# Antibiotic biosynthesis monooxygenase: a minibinder worked through one variant at a time

Target, antibiotic biosynthesis monooxygenase (bacterial): MQMIVYLYRWKIKAGKELQFEENWSIVTEAILDQCGSYGSRLHRSAQGEYLGYAQWPDQLTREKCELDASVQDARVLMRDAIEFSYEDDLLEIRSDYLVHQLHVSP

Starting binder, a 74-residue minibinder: NRERRAMTPRQRYIGSLIVEDAREERRRAGGSSAEARLFDRYIEILAERVEEGEIDAEAEAAANALTKFLYPPQ

Predicted structure:
């Protein structure tokens, strides 16, 4: 069983960037708390588009993820901020040399 | 439980967004399969309650079913 990665790319409606970021965070925290993901990171390019990187232990764990109704608003508001969603990429990690440099100690 | 409650303005707004997204998906996907007809039924239920400004267990179930389909986890 191999760890998997999803890459998401979004164009956000002008003026709704904060709405997107805030609600992405709410949903992502719920996914971490409720679904056993290995975490994710949100990025913004110099062109203003967003990329989400998400790690999961396997496809089944992601498929079984069912968030409770408490985050329904955030899911809807996140989607409302999106002007266009590019096709998702499902990836297999082939090599990993990332150095964890963020925040509080791991 | 069939007890109806008034929607808050936020609930009404969120419900309207779900209905709008669901209708757009139906236009994109089309079709008249059993699954499509069930989806249409959920849209009808939620849209009616949003118009009335009321929520009940039926509307909640419709909203949950629609959001499960429309907004997969990232």
């Amino acid at each position: 069983m191999q760890m998997i990665v999803y890459l998401y790319r979004w164009k956000i409606k002008a003026g709704k960037e904060l709405q997107f970021e805030e609600n992405w965070s709410i949903v992502t925290e719920a996914i971490l708390d409720q679904c056993g993901s290995y975490g994710s990171r949100l990025h913004r390019s110099a062109q203003g588009e967003y990329l989400g990187y998400a790690q999961w232990p396997d496809q089944l764990t992601r498929e079984k993820c069912e968030l409770d109704a408490s985050v329904q608003d955030a899911r809807v508001l996140m989607r409302d901020a999106i002007e266009f969603s590019y096709e998702d990429d499902l990836l297999e990690i082939r090599s990993d040399y990332l150095v964890h440099q963020l925040h509080v100690s791991p | 439980n069939r007890e109806r409650r008034a929607m808050t303005p936020r609930q009404r707004y969120i419900g309207s967004l779900i209905v709008e997204d669901a209708r757009e998906e139906r236009r994109r996907a089309g079709g008249s399969s059993a699954e499509a007809r069930l989806f249409d039924r959920y849209i009808e239920i939620l849209a009616e309650r949003v118009e009335e400004g009321e929520i009940d267990a039926e509307a909640e179930a419709a909203a949950n079913a629609l959001t499960k389909f429309l907004y997969p986890p990232q």

Every structure and every outcome described here comes from a computer model; none has been measured in a laboratory.

## E52Q

Glu52 lies on the binder's second helix. The substitution to Gln removes a negative charge and keeps a similar size. What does that do to predicted binding?

Result: E52Q is predicted to be harmless, scoring about level with the starting design, which stays the current lead. Glu52 has no steady contact with the target, and neither does Gln52. A charge that meets nothing across the interface probably has little to lose there, which would fit the flat outcome.

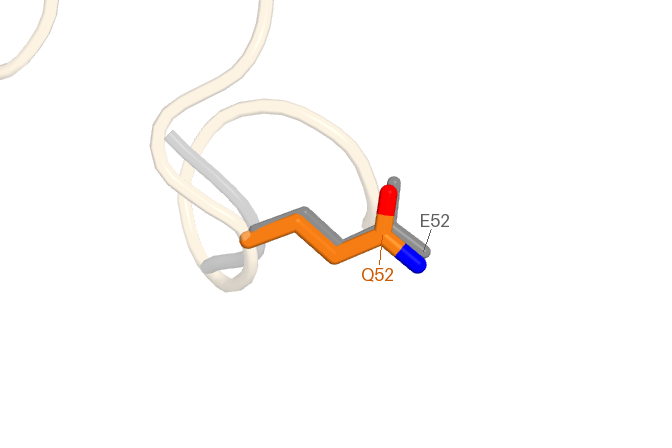
Close-up of E52Q, with the old side chain gray and the new one orange; no target residue is close enough to be drawn. In every panel, a dashed line is a polar contact in that particular model; the description keeps to bonds found in a majority of the models.

## Y71G + P73N

Both positions are in the binder's C-terminal loop. One substitution strips Tyr71 down to Gly, which has no side chain, and the other replaces Pro73 with the polar Asn. How does the pair fare?

Result: the variant is predicted to weaken binding, so the starting design remains the current lead. Tyr71 lies against the target's Arg75, Val76 and Arg79, and its backbone also hydrogen-bonds to Arg75. Gly71 keeps only that backbone bond. Pro73 touches the target's Ile31 and Cys65 and bonds through its backbone to Arg62; Asn73 gives these up for contact with Tyr8. Binder Leu70 gains contact with Arg75 and Arg79, evidently not enough to compensate. The lost aromatic side chain may matter, but the pair cannot show which substitution costs more.

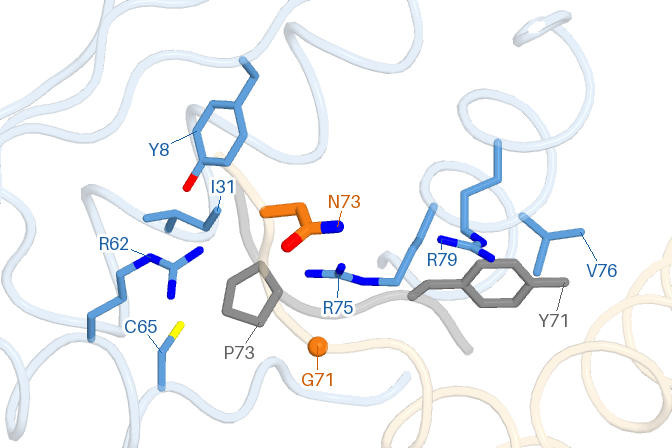
Close-up of Y71G + P73N, with the target's Tyr8, Ile31, Arg62, Cys65, Arg75, Val76 and Arg79.

## I14T

Ile14 is on the binder's first helix. Thr is smaller and carries a hydroxyl group. Is a side chain that is part greasy, part polar acceptable here?

Result: I14T scores below the current lead, which is unchanged. Ile14 rests against the target's Asp73, Val76 and Leu77. Thr14 still reaches all three and adds a hydrogen bond to Asp73, while binder Arg10 gains contact with Asp73 as well. The contact list therefore looks no poorer. A likely reason for the loss is that Thr offers less hydrophobic surface to Val76 and Leu77, which the extra hydrogen bond does not repay.

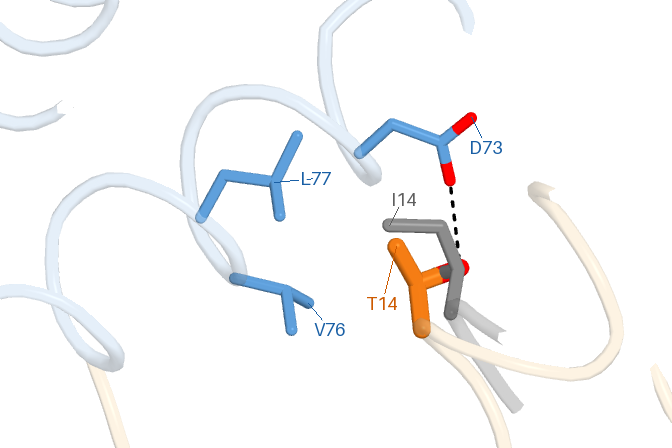
Close-up of I14T, with the target's Asp73, Val76 and Leu77.

## D21H

Asp21 sits further along the same first helix. The substitution replaces a small acid with His, a larger aromatic ring. Does the exchange help or hurt?

Result: D21H is predicted to strengthen binding and becomes the current lead. Asp21 makes only marginal contact with the target's Arg79. His21 lies against both Arg79 and Asp80 and hydrogen-bonds to Asp80. Because Asp80 is itself acidic, replacing a binder acid near it with His plausibly turns an unfriendly neighbor into a partner.

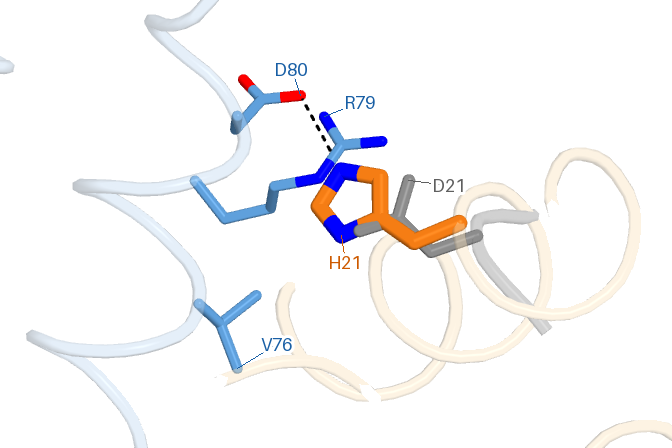
Close-up of D21H, with the target's Val76, Arg79 and Asp80.

## N64L + K68R

Both residues are on the binder's third helix. Asn64 becomes the hydrophobic Leu, and Lys68 becomes Arg, another positively charged residue. What is the net effect?

Result: the variant is predicted to be neutral, and the D21H design stays the current lead. Asn64 hydrogen-bonds to the target's Gln72, and Leu64 has no steady contact in its place. Arg68 keeps the salt bridge that Lys68 makes with the target's Glu66, as expected when one positive charge replaces another. Binder Gln74 also gains a hydrogen bond to the backbone of the target's Trp24. The Gln72 bond may be worth little, though a small loss could be masked by a gain elsewhere.

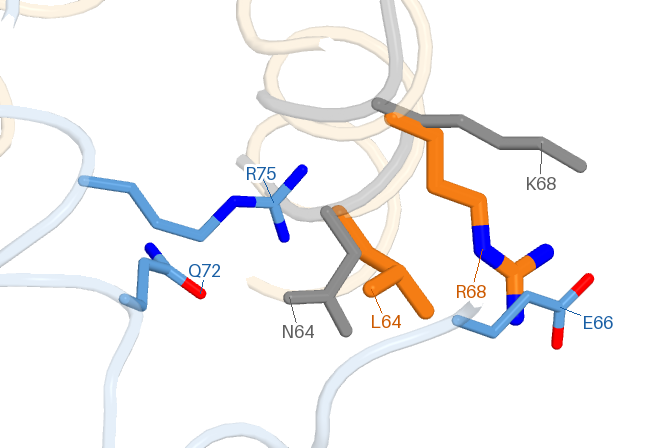
Close-up of N64L + K68R, with the target's Glu66, Gln72 and Arg75.

## L17I

Leu17 lies on the first helix, one turn beyond Ile14. Leu and Ile contain the same atoms, but Ile branches closer to the backbone. Does shape alone matter?

Result: L17I is predicted to be harmful, and the current lead is kept. Both side chains touch the same two target residues, Val76 and Asp80, so the listed contacts do not explain the drop. Since size and polarity hardly change, the difference in shape is the natural suspect, but that is only an inference.

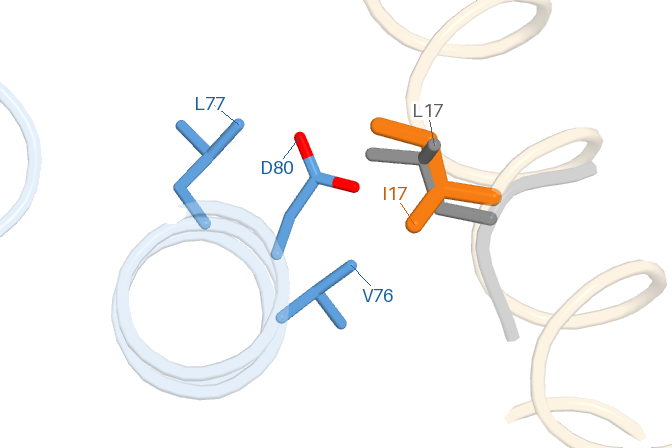
Close-up of L17I, with the target's Val76, Leu77 and Asp80.

## T67V

Thr67 is on the third helix. Val has nearly the same size and shape but lacks the hydroxyl group. Is that group needed?

Result: T67V makes no real difference to the prediction, and the current lead stands. Thr67 touches the target's Gln72 and bonds through its backbone to Arg75. Val67 loses that bond but lies against both Gln72 and Arg75. With size so well matched, the retained contact probably offsets the lost bond.

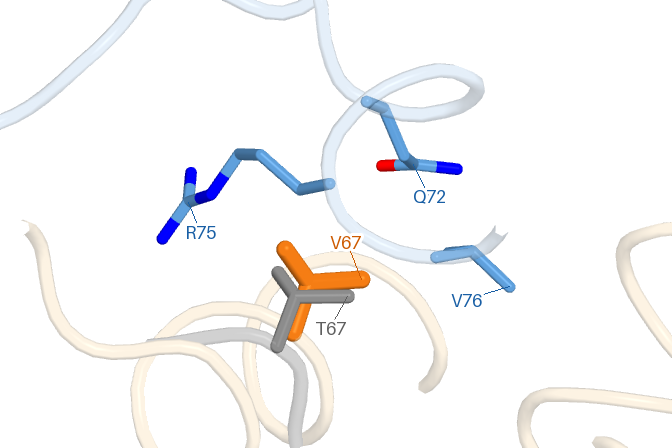
Close-up of T67V, with the target's Gln72, Arg75 and Val76.

## Y71W + Q74Y

The C-terminal loop is changed at two places: Tyr71 becomes the larger Trp, and Gln74 becomes the aromatic Tyr. Does more aromatic surface improve the fit?

Result: the variant is predicted to destabilize the complex, and the current lead does not change. Trp71 keeps the backbone bond to the target's Arg75 and the contacts with Val76 and Arg79, but no longer lies against Arg75. Tyr74 gains contact with Val27 and Ile31 and hydrogen-bonds to Trp24 and Thr28. Elsewhere, His21 loses its contact with Arg79, and Pro73 loses its backbone bond to Arg62. The added bulk may disturb these neighbors, though the two substitutions cannot be separated.

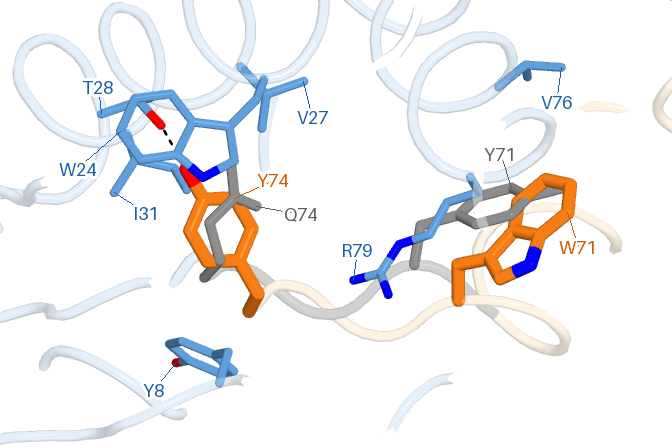
Close-up of Y71W + Q74Y, with the target's Tyr8, Trp24, Val27, Thr28, Ile31, Val76 and Arg79.

## I14N

Position 14 on the first helix is changed again, this time to Asn, which is fully polar. How does it compare with Ile?

Result: I14N is predicted to weaken binding by a large margin, and the current lead is retained. Asn14 forms a hydrogen bond to the target's Asp73 and stays in contact with it, but Ile14's contacts with Val76 and Leu77 disappear. Binder Asn64 also loses its bond to Gln72, while Gln74 gains one to the backbone of Trp24. The likeliest cause is a polar group facing hydrophobic residues that Ile suits better.

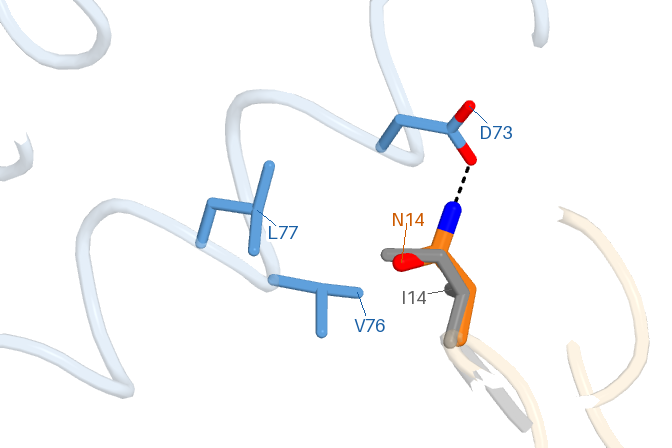
Close-up of I14N, with the target's Asp73, Val76 and Leu77.

## E24A

Glu24 lies near the end of the first helix. Ala removes both its charge and most of its side chain. How much does the design depend on that acid?

Result: E24A scores about the same as the current lead, which is kept. Glu24 forms a salt bridge with the target's Arg79, and Ala24 has no steady contact at all. Binder Gln74 gains a hydrogen bond to the backbone of Trp24. The salt bridge appears to add little on balance, perhaps because freeing the two charges from water costs nearly as much as pairing them returns.

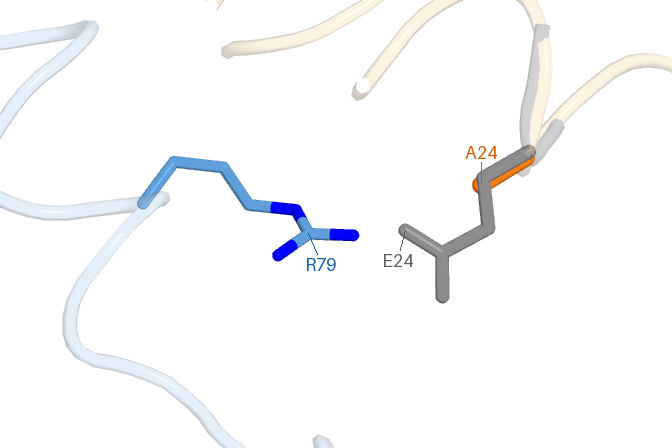
Close-up of E24A, with the target's Arg79.

## N64D

Asn64, on the third helix, is changed by itself to Asp, which is almost the same size but negatively charged. Does the charge matter?

Result: N64D is predicted to be harmless, leaving the current lead in place. The hydrogen bond from Asn64 to the target's Gln72 is gone, and Asp64 has only marginal contact with that residue. Gln74 again gains a bond to the backbone of Trp24. Gln72 is uncharged, so it gives the new charge little to attract or repel.

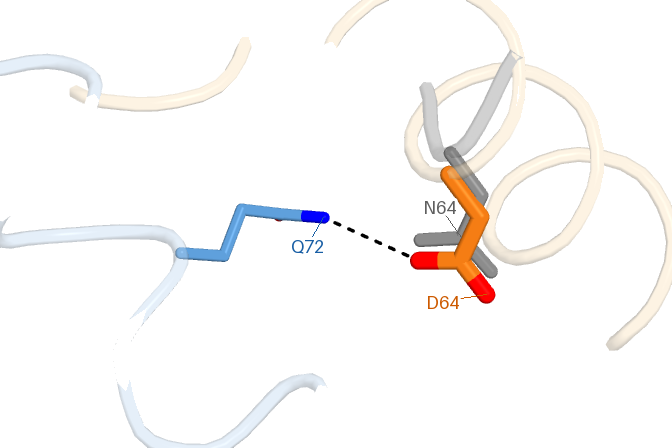
Close-up of N64D, with the target's Gln72.

## I14V + N64D

Here N64D is joined by a mild substitution on the first helix, Ile14 to Val, which stays hydrophobic but is one carbon shorter. Is that small trim tolerated?

Result: the variant scores below the current lead, which holds. Val14 still touches the target's Asp73 and Val76 but loses Leu77. Asp64 this time keeps a hydrogen bond to Gln72. Because N64D alone is neutral, the loss probably belongs to I14V, whose smaller side chain offers less hydrophobic contact.

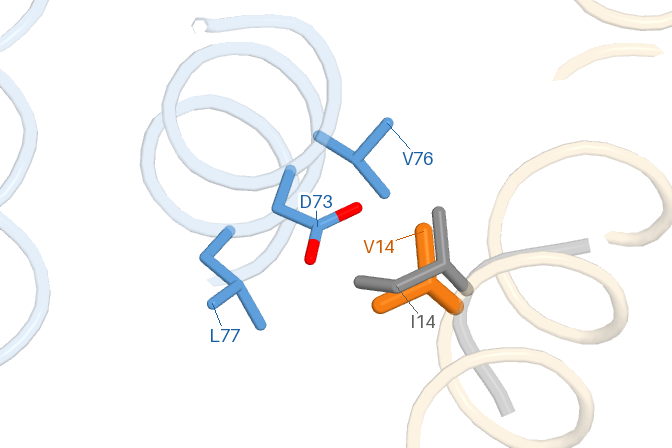
Close-up of I14V from the variant I14V + N64D, with the target's Asp73, Val76 and Leu77.

## I14E

Position 14 now receives Glu, which is longer than Ile and negatively charged. Can the interface accommodate an acid?

Result: I14E is predicted to be strongly harmful, and the current lead remains. The model does not settle on a trustworthy placement for this variant, so its contacts cannot be read. The chemistry suggests a reason: Ile14 sits beside the target's Val76 and Leu77, which offer nothing to a charge, and beside Asp73, which would repel a second acid.

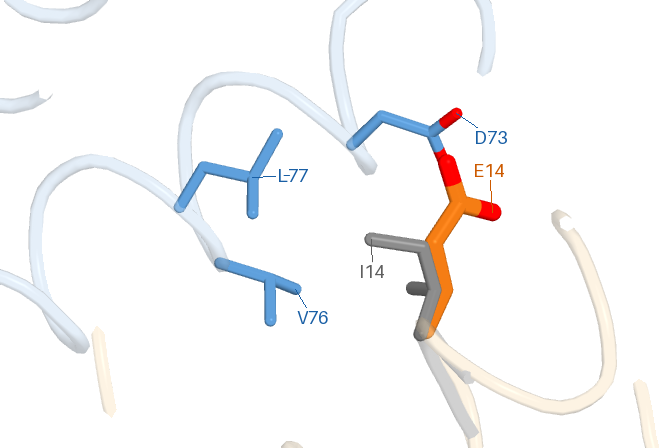
Close-up of I14E, laid onto the earlier design's pose, with the target's Asp73, Val76 and Leu77.

## Q11T + H21D

Both changes fall on the first helix. Gln11 becomes the smaller Thr, and His21 returns to the Asp of the starting design. What happens when that position is reversed?

Result: the variant is predicted to weaken binding, so His21 stays in the current lead. Position 11 has no steady contact with the target before or after. Asp21 loses the contact with Asp80 and the hydrogen bond to it, keeping only a marginal touch on Arg79. Binder Lys68 gains contact with Glu66. The result agrees with D21H on its own, although Q11T could still contribute.

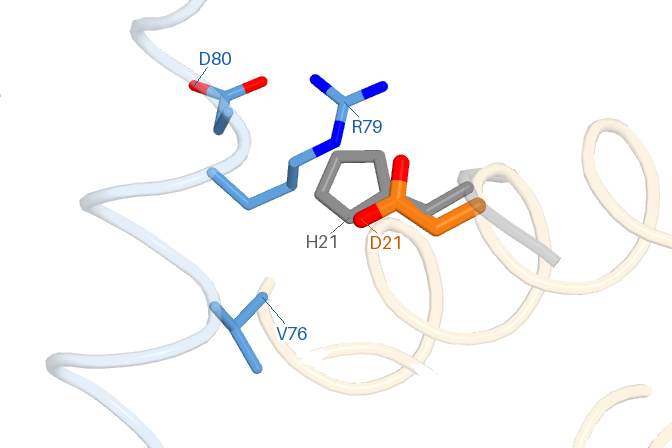
Close-up of H21D from the variant Q11T + H21D, with the target's Val76, Arg79 and Asp80.

## R28Q + Y71E

Arg28, on the first helix, becomes the uncharged Gln, while Tyr71 in the C-terminal loop becomes the acidic Glu. The target has Arg75 and Arg79 near position 71. Is an acid a good match for them?

Result: the variant is predicted to be harmful, and the current lead is unchanged. Position 28 has no steady contact in either form. Glu71 does form a salt bridge with Arg75, but the backbone bond to Arg75 and the contacts with Val76 and Arg79 are lost. Pro73 also gives up Ile31, Cys65 and its backbone bond to Arg62, despite new contacts from Thr67 and Pro72. The new charge pair probably does not replace what the aromatic ring provides.

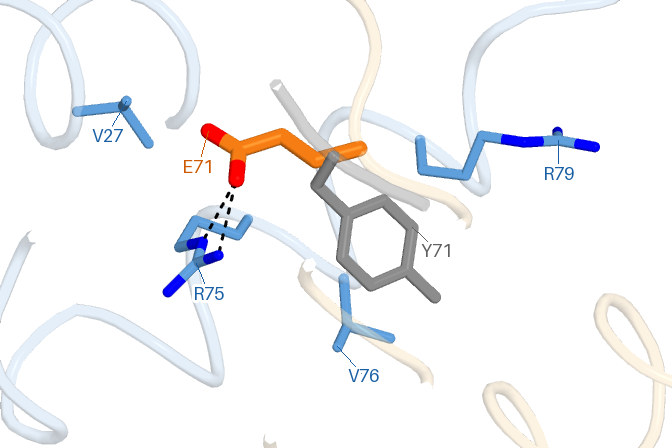
Close-up of Y71E from the variant R28Q + Y71E, with the target's Val27, Arg75, Val76 and Arg79.

## Y13R + L17H

Two first-helix residues become more polar: Tyr13 changes to the charged Arg, and Leu17 to His. How does the helix cope?

Result: the variant scores far below the current lead, which is kept. The model gives no reliable placement, so there are no new contacts to interpret. Tyr13 makes only marginal contact with the target's Leu77 and Asp80, whereas Leu17 sits firmly against Val76 and Asp80. Losing a hydrophobic side chain at position 17 is a plausible cause, but the pair does not isolate it.

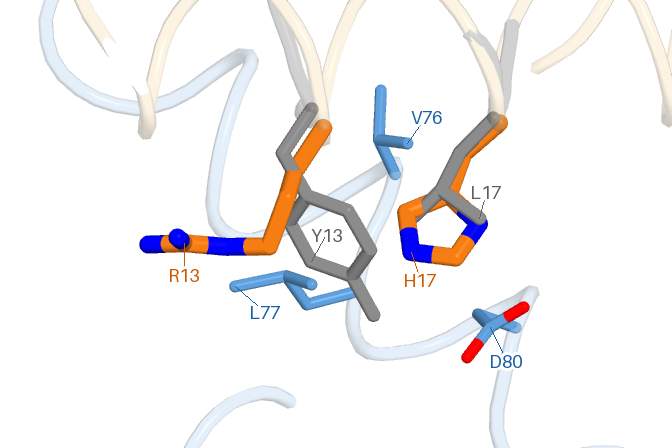
Close-up of Y13R + L17H, with the target's Val76, Leu77 and Asp80.

## E60R + P73I

Glu60, on the third helix, switches from negative to positive as Arg. Pro73, in the C-terminal loop, becomes Ile, a larger hydrophobic residue. What does the pair do?

Result: the variant is predicted to stabilize the complex and becomes the current lead. Position 60 has no steady contact in either form. Ile73 keeps the target's Ile31, Trp56 and Cys65, adds Leu67, and retains the backbone bond to Arg62 while losing the one to Tyr8. Thr67 gains a hydrogen bond to Gln72, and Gln74 loses Trp24 and Thr28. Added hydrophobic contact from Ile73 may explain the gain, though a contribution from E60R cannot be excluded.

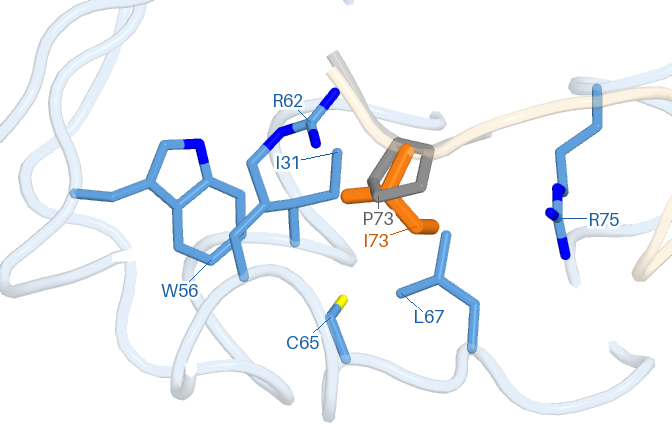
Close-up of P73I from the variant E60R + P73I, with the target's Ile31, Trp56, Arg62, Cys65, Leu67 and Arg75.

## Q74D

Gln74 is the last residue of the binder. Asp is shorter and negatively charged. Does the chain end tolerate it?

Result: Q74D is predicted to destabilize the complex, and the current lead stands. Asp74 still touches the target's Tyr8 and Trp10 and even gains a backbone bond to Tyr8. Further away, Glu24 loses its salt bridge with Arg79, and Thr67 exchanges its hydrogen bond to Gln72 for simple contact. The local contacts do not account for the drop; an acid beside two aromatic residues may simply be a poorer match than neutral Gln.

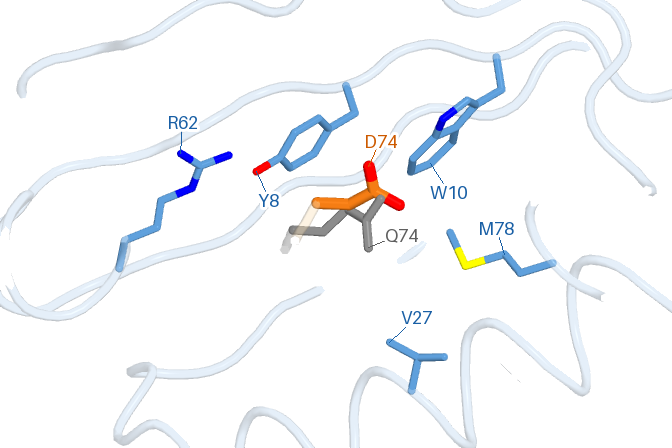
Close-up of Q74D, with the target's Tyr8, Trp10, Val27, Arg62 and Met78.

## The final design

The overall best design carries D21H, E60R and P73I, and is predicted to bind far better than the starting design.

Final binder: NRERRAMTPRQRYIGSLIVEHAREERRRAGGSSAEARLFDRYIEILAERVEEGEIDAEARAAANALTKFLYPIQ

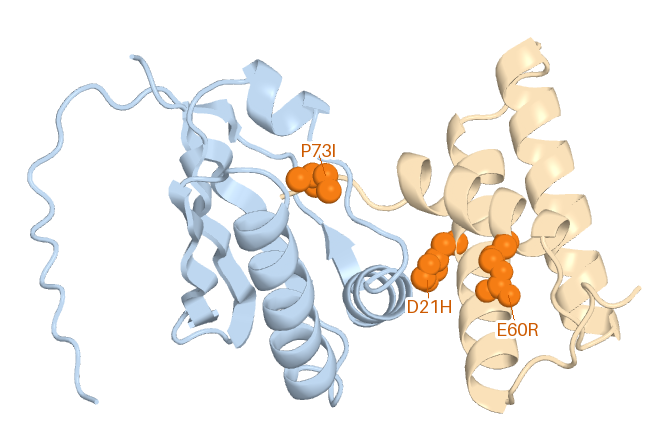
The whole final complex, with the target pale blue, the binder pale orange, and the side chains that differ from the start shown as orange spheres.

## What this target wants from a binder

The predictions favor a first helix with a hydrophobic face. Position 14 wants Ile, against the target's Val76 and Leu77: Thr and Asn score lower despite bonding to Asp73, Glu scores far lower, and even Val appears costly. Position 17 wants Leu; Ile alone is worse, and His does badly in a pair. Position 21 favors His, which meets Arg79 and Asp80, over Asp.

In the C-terminal loop, Tyr is favored at position 71, where Gly, Trp and Glu all appear in weaker variants, though always alongside another substitution. Position 73 seems to suit a hydrophobic residue such as Ile, near Ile31, Trp56, Cys65 and Leu67, with the same caution about paired changes. Position 74 favors Gln over Asp, and Tyr there gives no evident benefit.

Other positions look forgiving. Glu24 and Thr67 can each lose a polar contact without a predicted penalty, and Asn64 tolerates Asp. Position 52, which has no steady contact, accepts Gln.

The main things to avoid are polar or acidic side chains at position 14, and the assumption that a new hydrogen bond or salt bridge will pay for lost hydrophobic or aromatic contact.